The target is a response regulator receiver domain-containing protein from Filimonas: MLEKPYRLGIIDDDQVYQLILKKTFERTQPGKSVLQFFNGEEAIDFFKSCTIPVHELPDVLLVDINMPYMNGWQFLEALELLSFAHEYNPDIHIISSSPANEDIALAHQYRRVTSYIVKPITKDKLASIIAKA

We start from this 92-residue minibinder: NLAELEAMYEKFTKVLGSEELAKRYLRAIDKYGDRNDKKIDELIEKMKPILIERYKKEFGLPEVSEEKKEVIRESAKDLIEEAKEVIKRAKQ

Modelled complex:
């Protein structure tokens, strides 16, 4: 548990949000690192590379919907196609600027999605989702 | 190396919202990075309000808490320290 270097993975193309969210995480989880990707393809390529063993991959993923090229929905589908997909069961939280009911409903159609969070995530909500995983 | 410098330039451009600002910050960090801690502190304090306003605009917030402002200041410090190290490695 404490030996795992990456507790959280963030897939989001917003450089400002990523910068601030990383610091927010570090303040609530001292000594832990966040694994950050700025587009879905980057994240999928990294997972496919097996640079990190499956059991050391993050327990929690924050996935932005609105990313260029490979959006968050496409990322979730690509994640299911990984050779180790059946072994990797992170808590997946969609993050989005949209409070639209259609997007919330679509997120619930993905069985592995734990929740839908309207950006920006609060410090307390971030701590809560890390603790429950 | 040159790839790290290019990546840092792109990151500053996206974070600050201006190619001109990114250039100014990176030049100042190059000039003062190992020699003038006071100037580096001034850069951090100048970046803070820029990041606050971009954060507010991005999420439609009328204001940010004092706690969030401190997180943003620390984020700015980390970014500038990262840039110092990238520039230092590029000169070796």
């Amino acid at each position: 548990m404490l030996e795992k270097p990456y507790r959280l993975g963030i897939i989001d193309d917003d450089q400002v949000y990523q910068l601030i969210l990383k610091k927010t995480f570090e303040r609530t989880q001292p000594g832990k690192s966040v694994l950050q990707f700025f587009n879905g393809e980057e994240a999928i390529d990294f997972f496919k590379s097996c640079t990190i063993p499956v059991h050391e991959l993050p327990d929690v993923l924050l996935v932005d919907i609105n990313m260029p090229y490979m959006n968050g929905w496409q990322f979730l589908e690509a994640l299911e196609l990984l050779s180790f997909a059946h072994e990797y069961n992170p808590d997946i939280h969609i993050i989005s600027s949209s409070p639209a009911n259609e997007d919330i409903a679509l997120a619930h159609q993905y069985r592995r999605v734990t929740s839908y969070i309207v950006k920006p995530i609060t410090k307390d909500k971030l701590a809560s989702i890390i603790a429950k995983a | 190396n040159l790839a790290e410098l290019e990546a840092m330039y792109e990151k500053f451009t996206k974070v600050l919202g201006s190619e001109e600002l990114a250039k100014r910050y990176l030049r100042a960090i190059d000039k003062y990075g190992d020699r003038n801690d006071k100037k580096i502190d001034e850069l951090i304090e100048k970046m803070k309000p820029i990041l606050i306003e971009r954060y507010k605009k991005e999420f439609g917030l009328p204001e940010v808490s004092e706690e969030k402002k401190e997180v943003i200041r620390e984020s700015a410090k980390d970014l500038i320290e990262e840039a110092k190290e990238v520039i230092k490695r590029a000169k070796q």

The site is a largely helical face of the target. Its Val16, Tyr17, Leu19, Ile20 and Pro120 offer hydrophobic surface, bordered by Gln15, acidic Asp14 and Glu26, and basic Lys23, Arg27, Lys119 and Lys123. The binder meets it with helices 1, 3 and 4.

Every structure and every effect on binding here is computed rather than measured. Each variant carries one binder mutation and is compared with the parent sequence, the best design so far.

## Glu67 to Met

Changing Glu67 to Met, in helix 4, is predicted to weaken binding greatly. The glutamate lies against the target's Lys123 and forms a salt bridge with it. Methionine cannot pair charges, which may be the cost, though the variant yields no reliable complex to inspect.

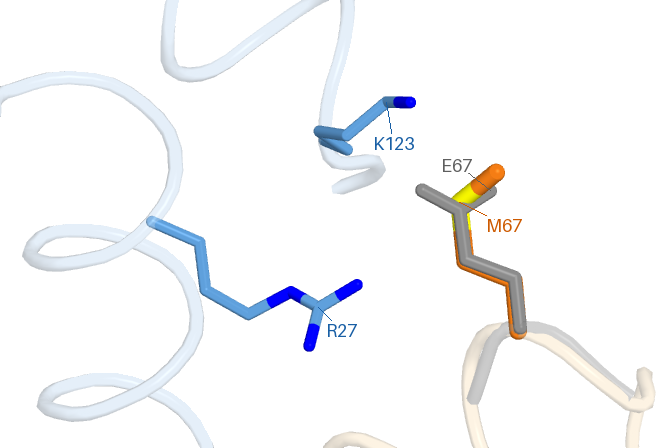
Glu67 to Met, overlaid on the parent's pose near Arg27 and Lys123, with the old side chain gray, the new one orange and target residues blue. These views use one predicted model apiece and draw its polar contacts as dashes; the text counts only contacts that most of the models share.

## Phe59 to Trp

The calculation strongly disfavors Phe59 to Trp, in helix 3. Phenylalanine nestles against the target's Tyr17, Lys119 and Pro120, and tryptophan touches the same three. Those contacts leave the loss unexplained, though the larger ring may fit less well.

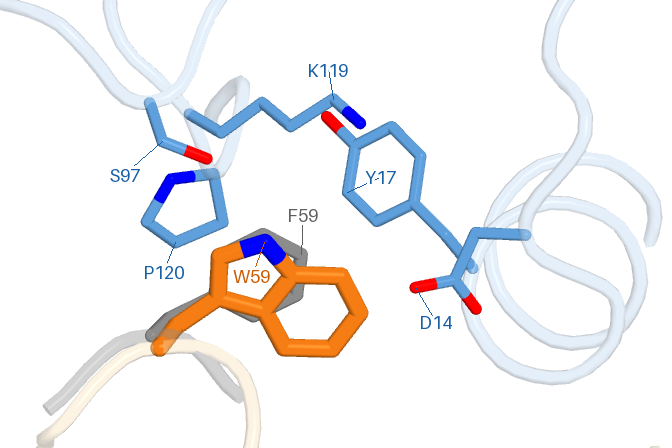
Phe59 to Trp, with target Asp14, Tyr17, Ser97, Lys119 and Pro120.

## Glu74 to Tyr

Glu74 to Tyr, in helix 4, underperforms badly in silico. The glutamate rests on the target's Lys23 and forms a salt bridge with its Arg27. The variant's placement is uncertain, but a neutral ring plausibly suits these basic neighbors less than an acid does.

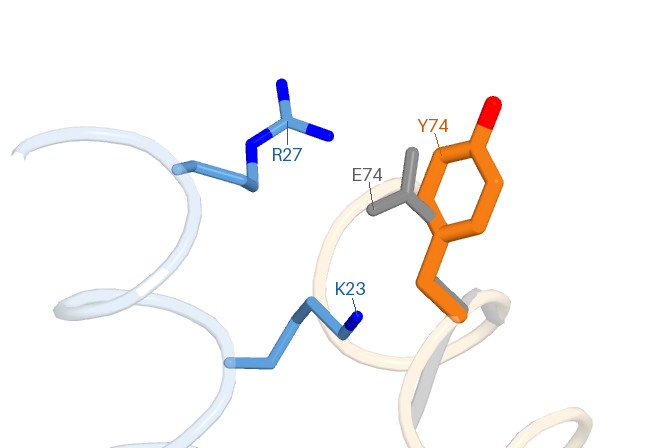
Glu74 to Tyr, overlaid on the parent's pose beside target Lys23 and Arg27.

## Glu74 to Val

With Glu74 to Val, predicted binding is much weaker, and no dependable pose emerges. Short, branched valine has neither the charge nor the reach for a salt bridge to the target's Arg27.

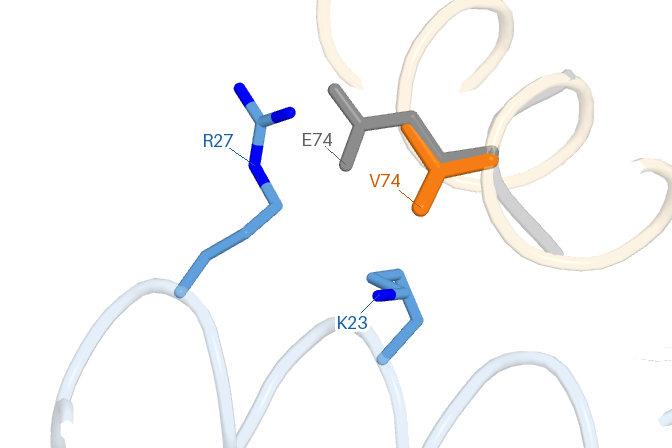
Glu74 to Val, superimposed on the parent's pose with target Lys23 and Arg27.

## Phe59 to Arg

Phe59 to Arg is heavily disfavored by the calculation. There is no trustworthy pose, but we can infer that a flexible cation replaces the ring poorly against the target's Tyr17 and Pro120, especially with its positive Lys119 nearby.

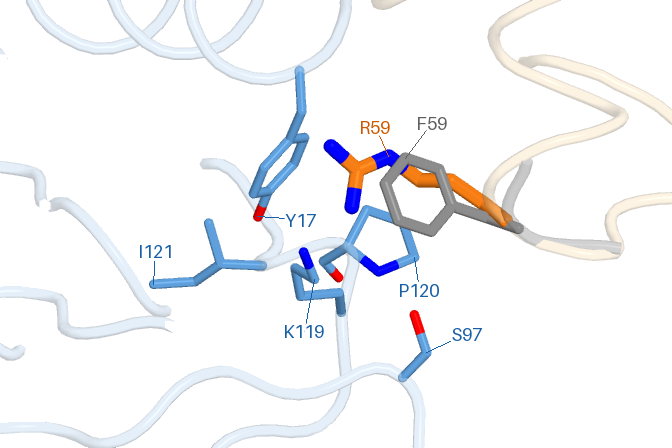
Phe59 to Arg, overlaid on the parent's pose among target Tyr17, Ser97, Lys119, Pro120 and Ile121.

## Phe59 to Tyr

Mutating Phe59 to Tyr is predicted to weaken binding sharply. The ring still meets the target's Tyr17, Lys119 and Pro120, so the contacts give no clear reason. Perhaps the added hydroxyl is hard to accommodate.

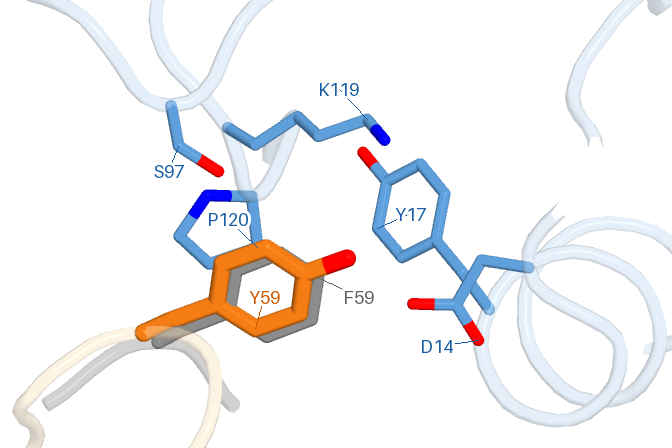
Phe59 to Tyr, with target Asp14, Tyr17, Ser97, Lys119 and Pro120.

## Phe59 to Gln

Phe59 to Gln falls far behind the parent sequence in silico. Its pose is unresolved, but a polar amide probably cannot replace the flat, nonpolar face that phenylalanine presents to the target's Tyr17 and Pro120.

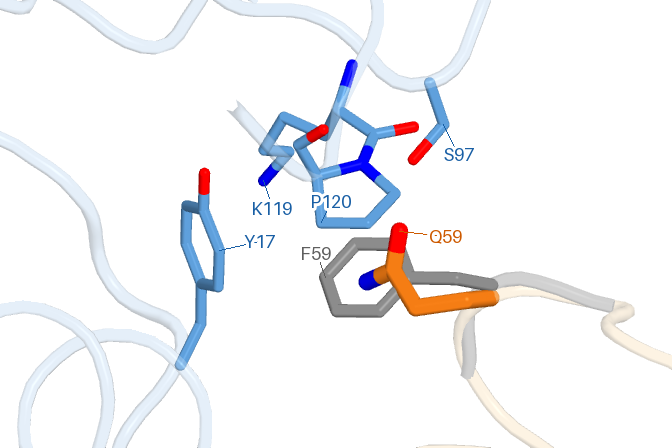
Phe59 to Gln, laid onto the parent's pose near target Tyr17, Ser97, Lys119 and Pro120.

## Leu61 to Phe

The calculation disfavors Leu61 to Phe, in a binder loop. Leucine only grazes the target's Pro120, whereas phenylalanine packs against it, and the binder's Ser75 gains a hydrogen bond to the backbone of target Leu19. These gains don't explain the result: more contact need not mean a better design.

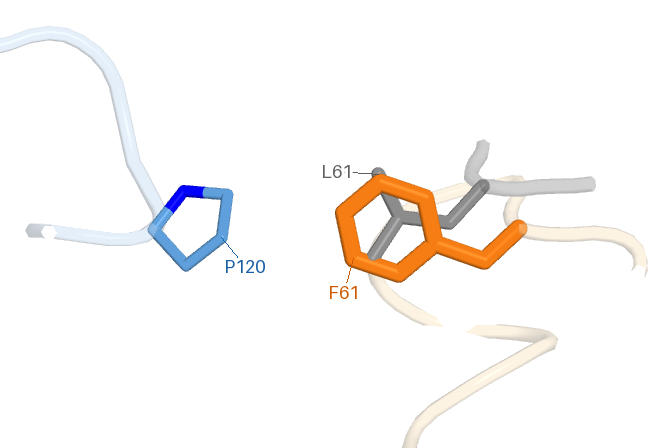
Leu61 to Phe beside target Pro120.

## Lys14 to Asn

In helix 1, Lys14 to Asn is predicted to weaken binding. Both side chains touch the target's Gln15. Asparagine is shorter and less comfortable in a helix, which might matter, but the contacts don't settle it.

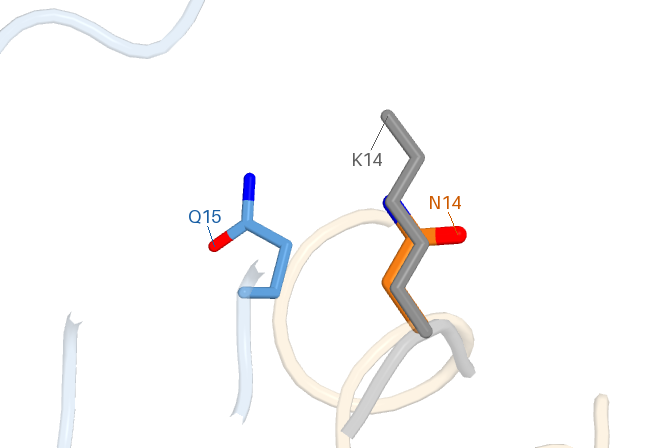
Lys14 to Asn beside target Gln15.

## Glu58 to Ala

Glu58 to Ala, in helix 3, outperforms the parent sequence in silico. The glutamate sits close to the target's Asp14, one negative charge beside another. Alanine hardly reaches Asp14, so the gain probably comes from relieving repulsion. This variant becomes the parent sequence.

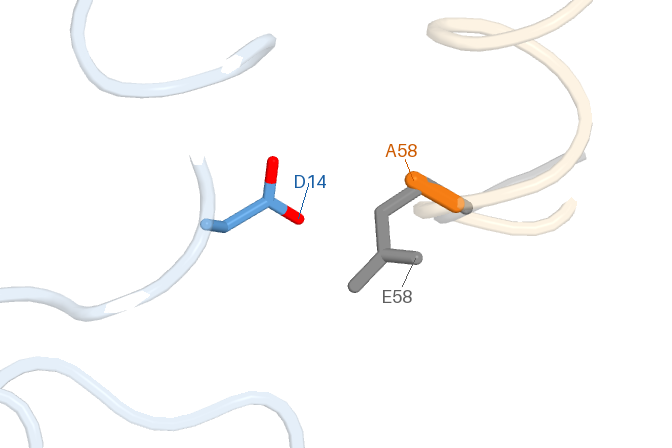
Glu58 to Ala beside target Asp14.

## Glu74 to Tyr, with Ala58

On this background, Glu74 to Tyr is predicted to weaken binding greatly. This time we have a pose: tyrosine lies against the target's Lys23 and Arg27, but the salt bridge is gone, and the binder's Val71 loses contact with Arg27. Packing apparently cannot replace the charge pair.

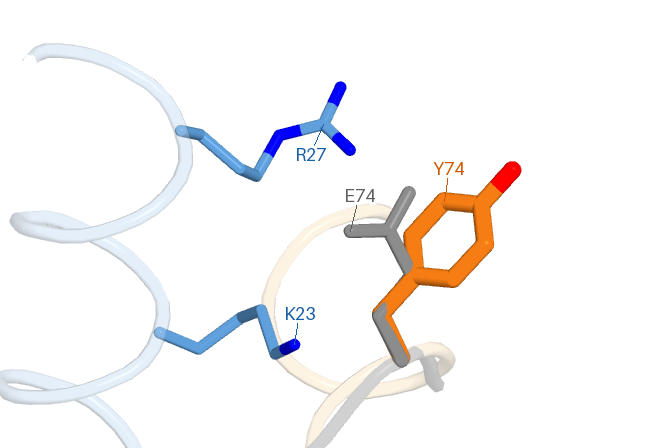
Glu74 to Tyr, with target Lys23 and Arg27.

## Val71 to Leu

Val71 to Leu, in helix 4, is strongly disfavored by the calculation. Like valine, leucine touches the target's Lys23 and Arg27, but the binder's Glu67 no longer packs against target Lys123. The extra bulk may nudge the helix out of position.

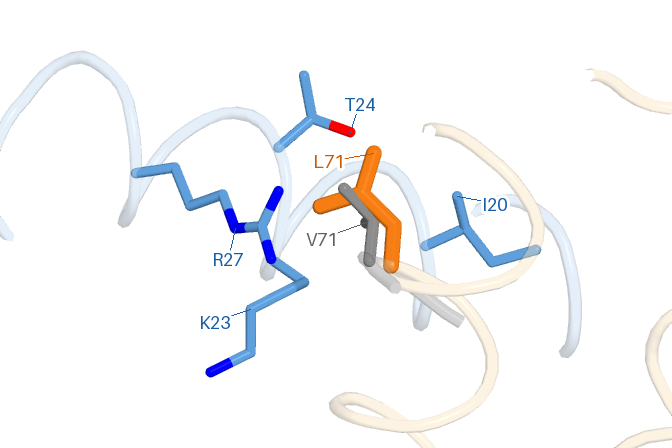
Val71 to Leu among target Ile20, Lys23, Thr24 and Arg27.

## Val15 to Glu

Predicted binding drops steeply with Val15 to Glu, in helix 1. Valine rests against the target's Gln15, and the variant cannot be placed with confidence. A longer, charged side chain may be ill suited to this close contact.

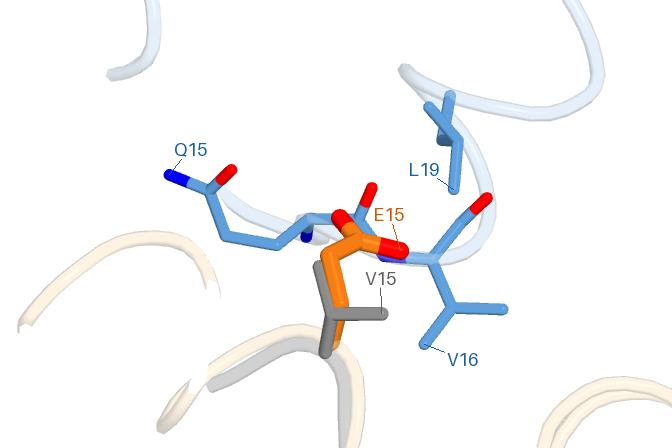
Val15 to Glu, overlaid on the parent's pose near target Gln15, Val16 and Leu19.

## Ala58 to Arg

Ala58 to Arg is predicted to strengthen binding. Where alanine just brushes the target's Asp14, arginine forms a salt bridge with it and packs against both Asp14 and target Val16, while the binder's Arg54 gives up its Val16 contact. The progression from acidic to neutral to basic suggests that charge drives the gains here. We carry Arg58 forward in the parent sequence.

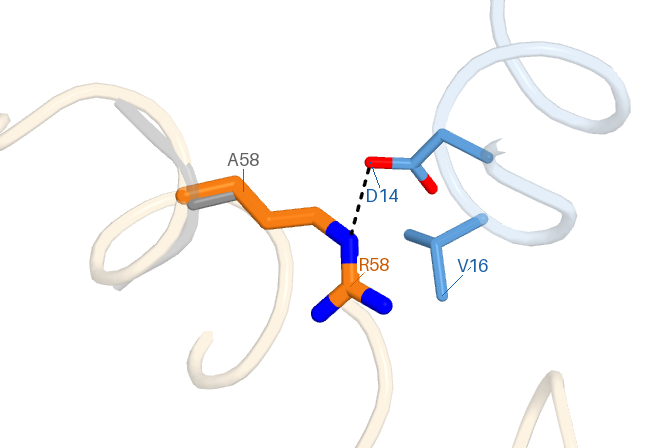
Ala58 to Arg, with target Asp14 and Val16.

## Phe59 to Leu

Phe59 to Leu underperforms by a wide margin in silico. Leucine keeps the contacts with target Tyr17, Lys119 and Pro120, but its neighbors shift. The binder's Tyr55 leaves Pro120 for the target's Val16 and Tyr17, and binder Leu61 settles against Pro120. Hydrophobicity alone seems insufficient without phenylalanine's shape.

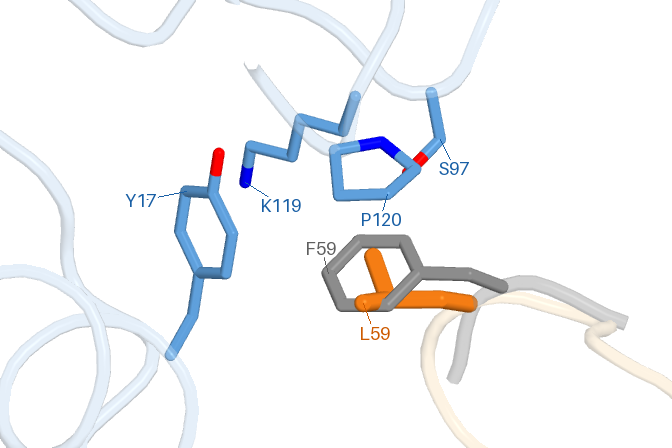
Phe59 to Leu among target Tyr17, Ser97, Lys119 and Pro120.

## Val15 to Arg

The calculation strongly disfavors Val15 to Arg, and offers no credible pose. With both charges faring poorly, the spot against the target's Gln15 may need something compact and nonpolar.

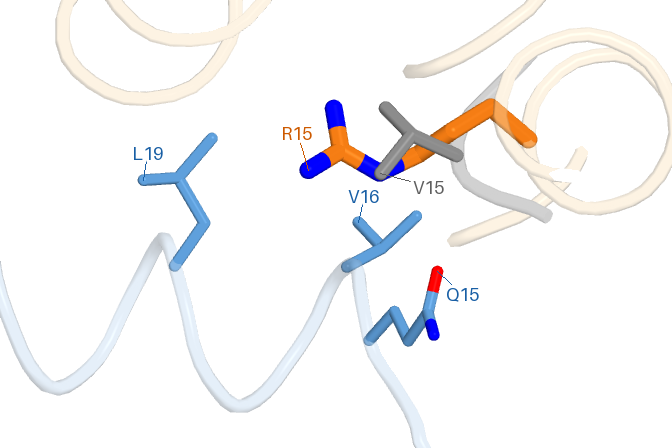
Val15 to Arg, superimposed on the parent's pose near target Gln15, Val16 and Leu19.

## Glu74 to Gln

Glu74 to Gln is predicted to weaken binding severely. Glutamine still rests on the target's Lys23, but its link to target Arg27 is a hydrogen bond instead of a salt bridge. The binder's Tyr55 also loses contact with target Pro120. Because glutamine nearly matches glutamate in shape, this is our clearest hint that the charge itself matters.

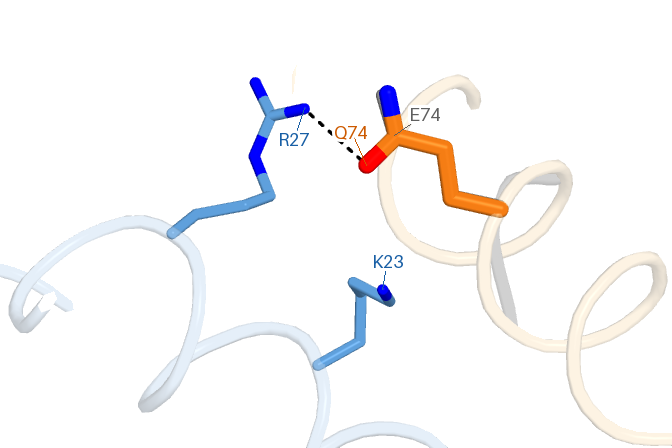
Glu74 to Gln, with target Lys23 and Arg27.

## Phe59 to Tyr, with Arg58

With Arg58 next door, Phe59 to Tyr underperforms in silico, though by less than on the starting design. Contacts with target Tyr17, Lys119 and Pro120 again persist, leaving the hydroxyl as a possible but unproven cause.

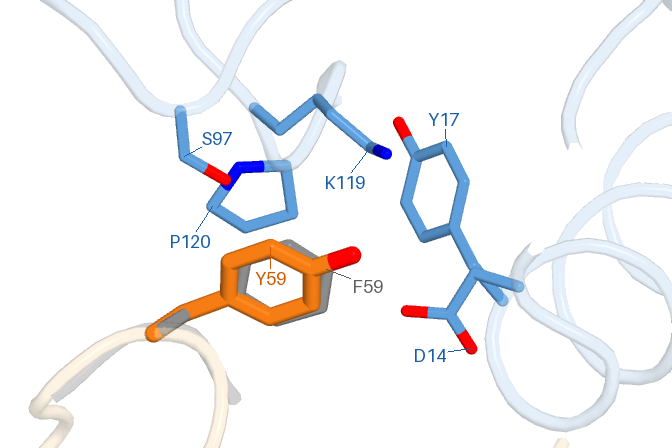
Phe59 to Tyr amid target Asp14, Tyr17, Ser97, Lys119 and Pro120.

## Leu51 to Phe

Leu51 to Phe, in helix 3, is heavily disfavored by the calculation. Leucine scarcely meets the target's Leu19, while phenylalanine packs against both Leu19 and target Val16. The binder's Val15 and Tyr55 gain contacts with target Val16 and Tyr17, respectively. However, binder Arg58 stops packing on target Asp14 and Val16 and comes near the target's positive Lys119, so the ring may crowd out a more useful interaction.

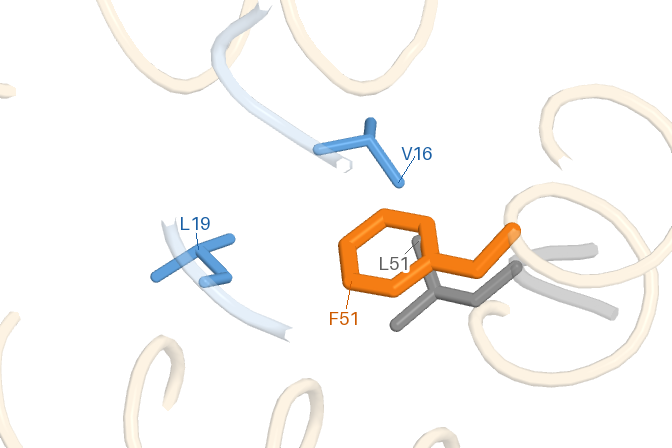
Leu51 to Phe, with target Val16 and Leu19.

## What this target wants

The best design differs from the start only by Glu58 to Arg, and is predicted to bind far better, with a confidently modelled interface: NLAELEAMYEKFTKVLGSEELAKRYLRAIDKYGDRNDKKIDELIEKMKPILIERYKKRFGLPEVSEEKKEVIRESAKDLIEEAKEVIKRAKQ

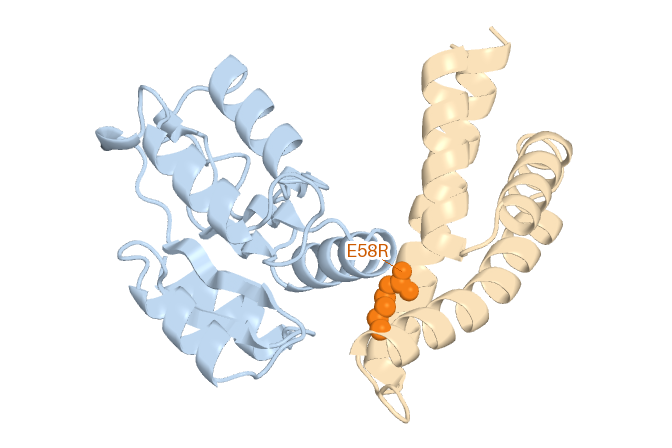
The final complex, with the target pale blue, the binder pale orange and the side chain changed from the start as orange spheres.

The predictions favor complementary charges around a closely fitted hydrophobic center. On the binder, that means arginine at 58 facing the target's Asp14, and glutamates at 67 and 74 facing its Lys123 and Arg27. Binder position 59 prefers phenylalanine to every replacement tried, against target Tyr17, Lys119 and Pro120. Compact valines suit binder positions 15 and 71, and lysine does better than asparagine at 14.

The binder's Tyr55, Ile72, Ser75 and Leu79 cover the target's Leu19, Ile20 and Pro120 between them, and binder Asp78 pairs with target Lys23 despite lying near its Glu26. These positions are not varied, so their preferences remain open.

The calculations argue against an acid beside the target's Asp14, neutralizing binder positions 67 or 74, charging position 15, and adding bulk at 51, 61 or 71, even where that bulk makes new contacts.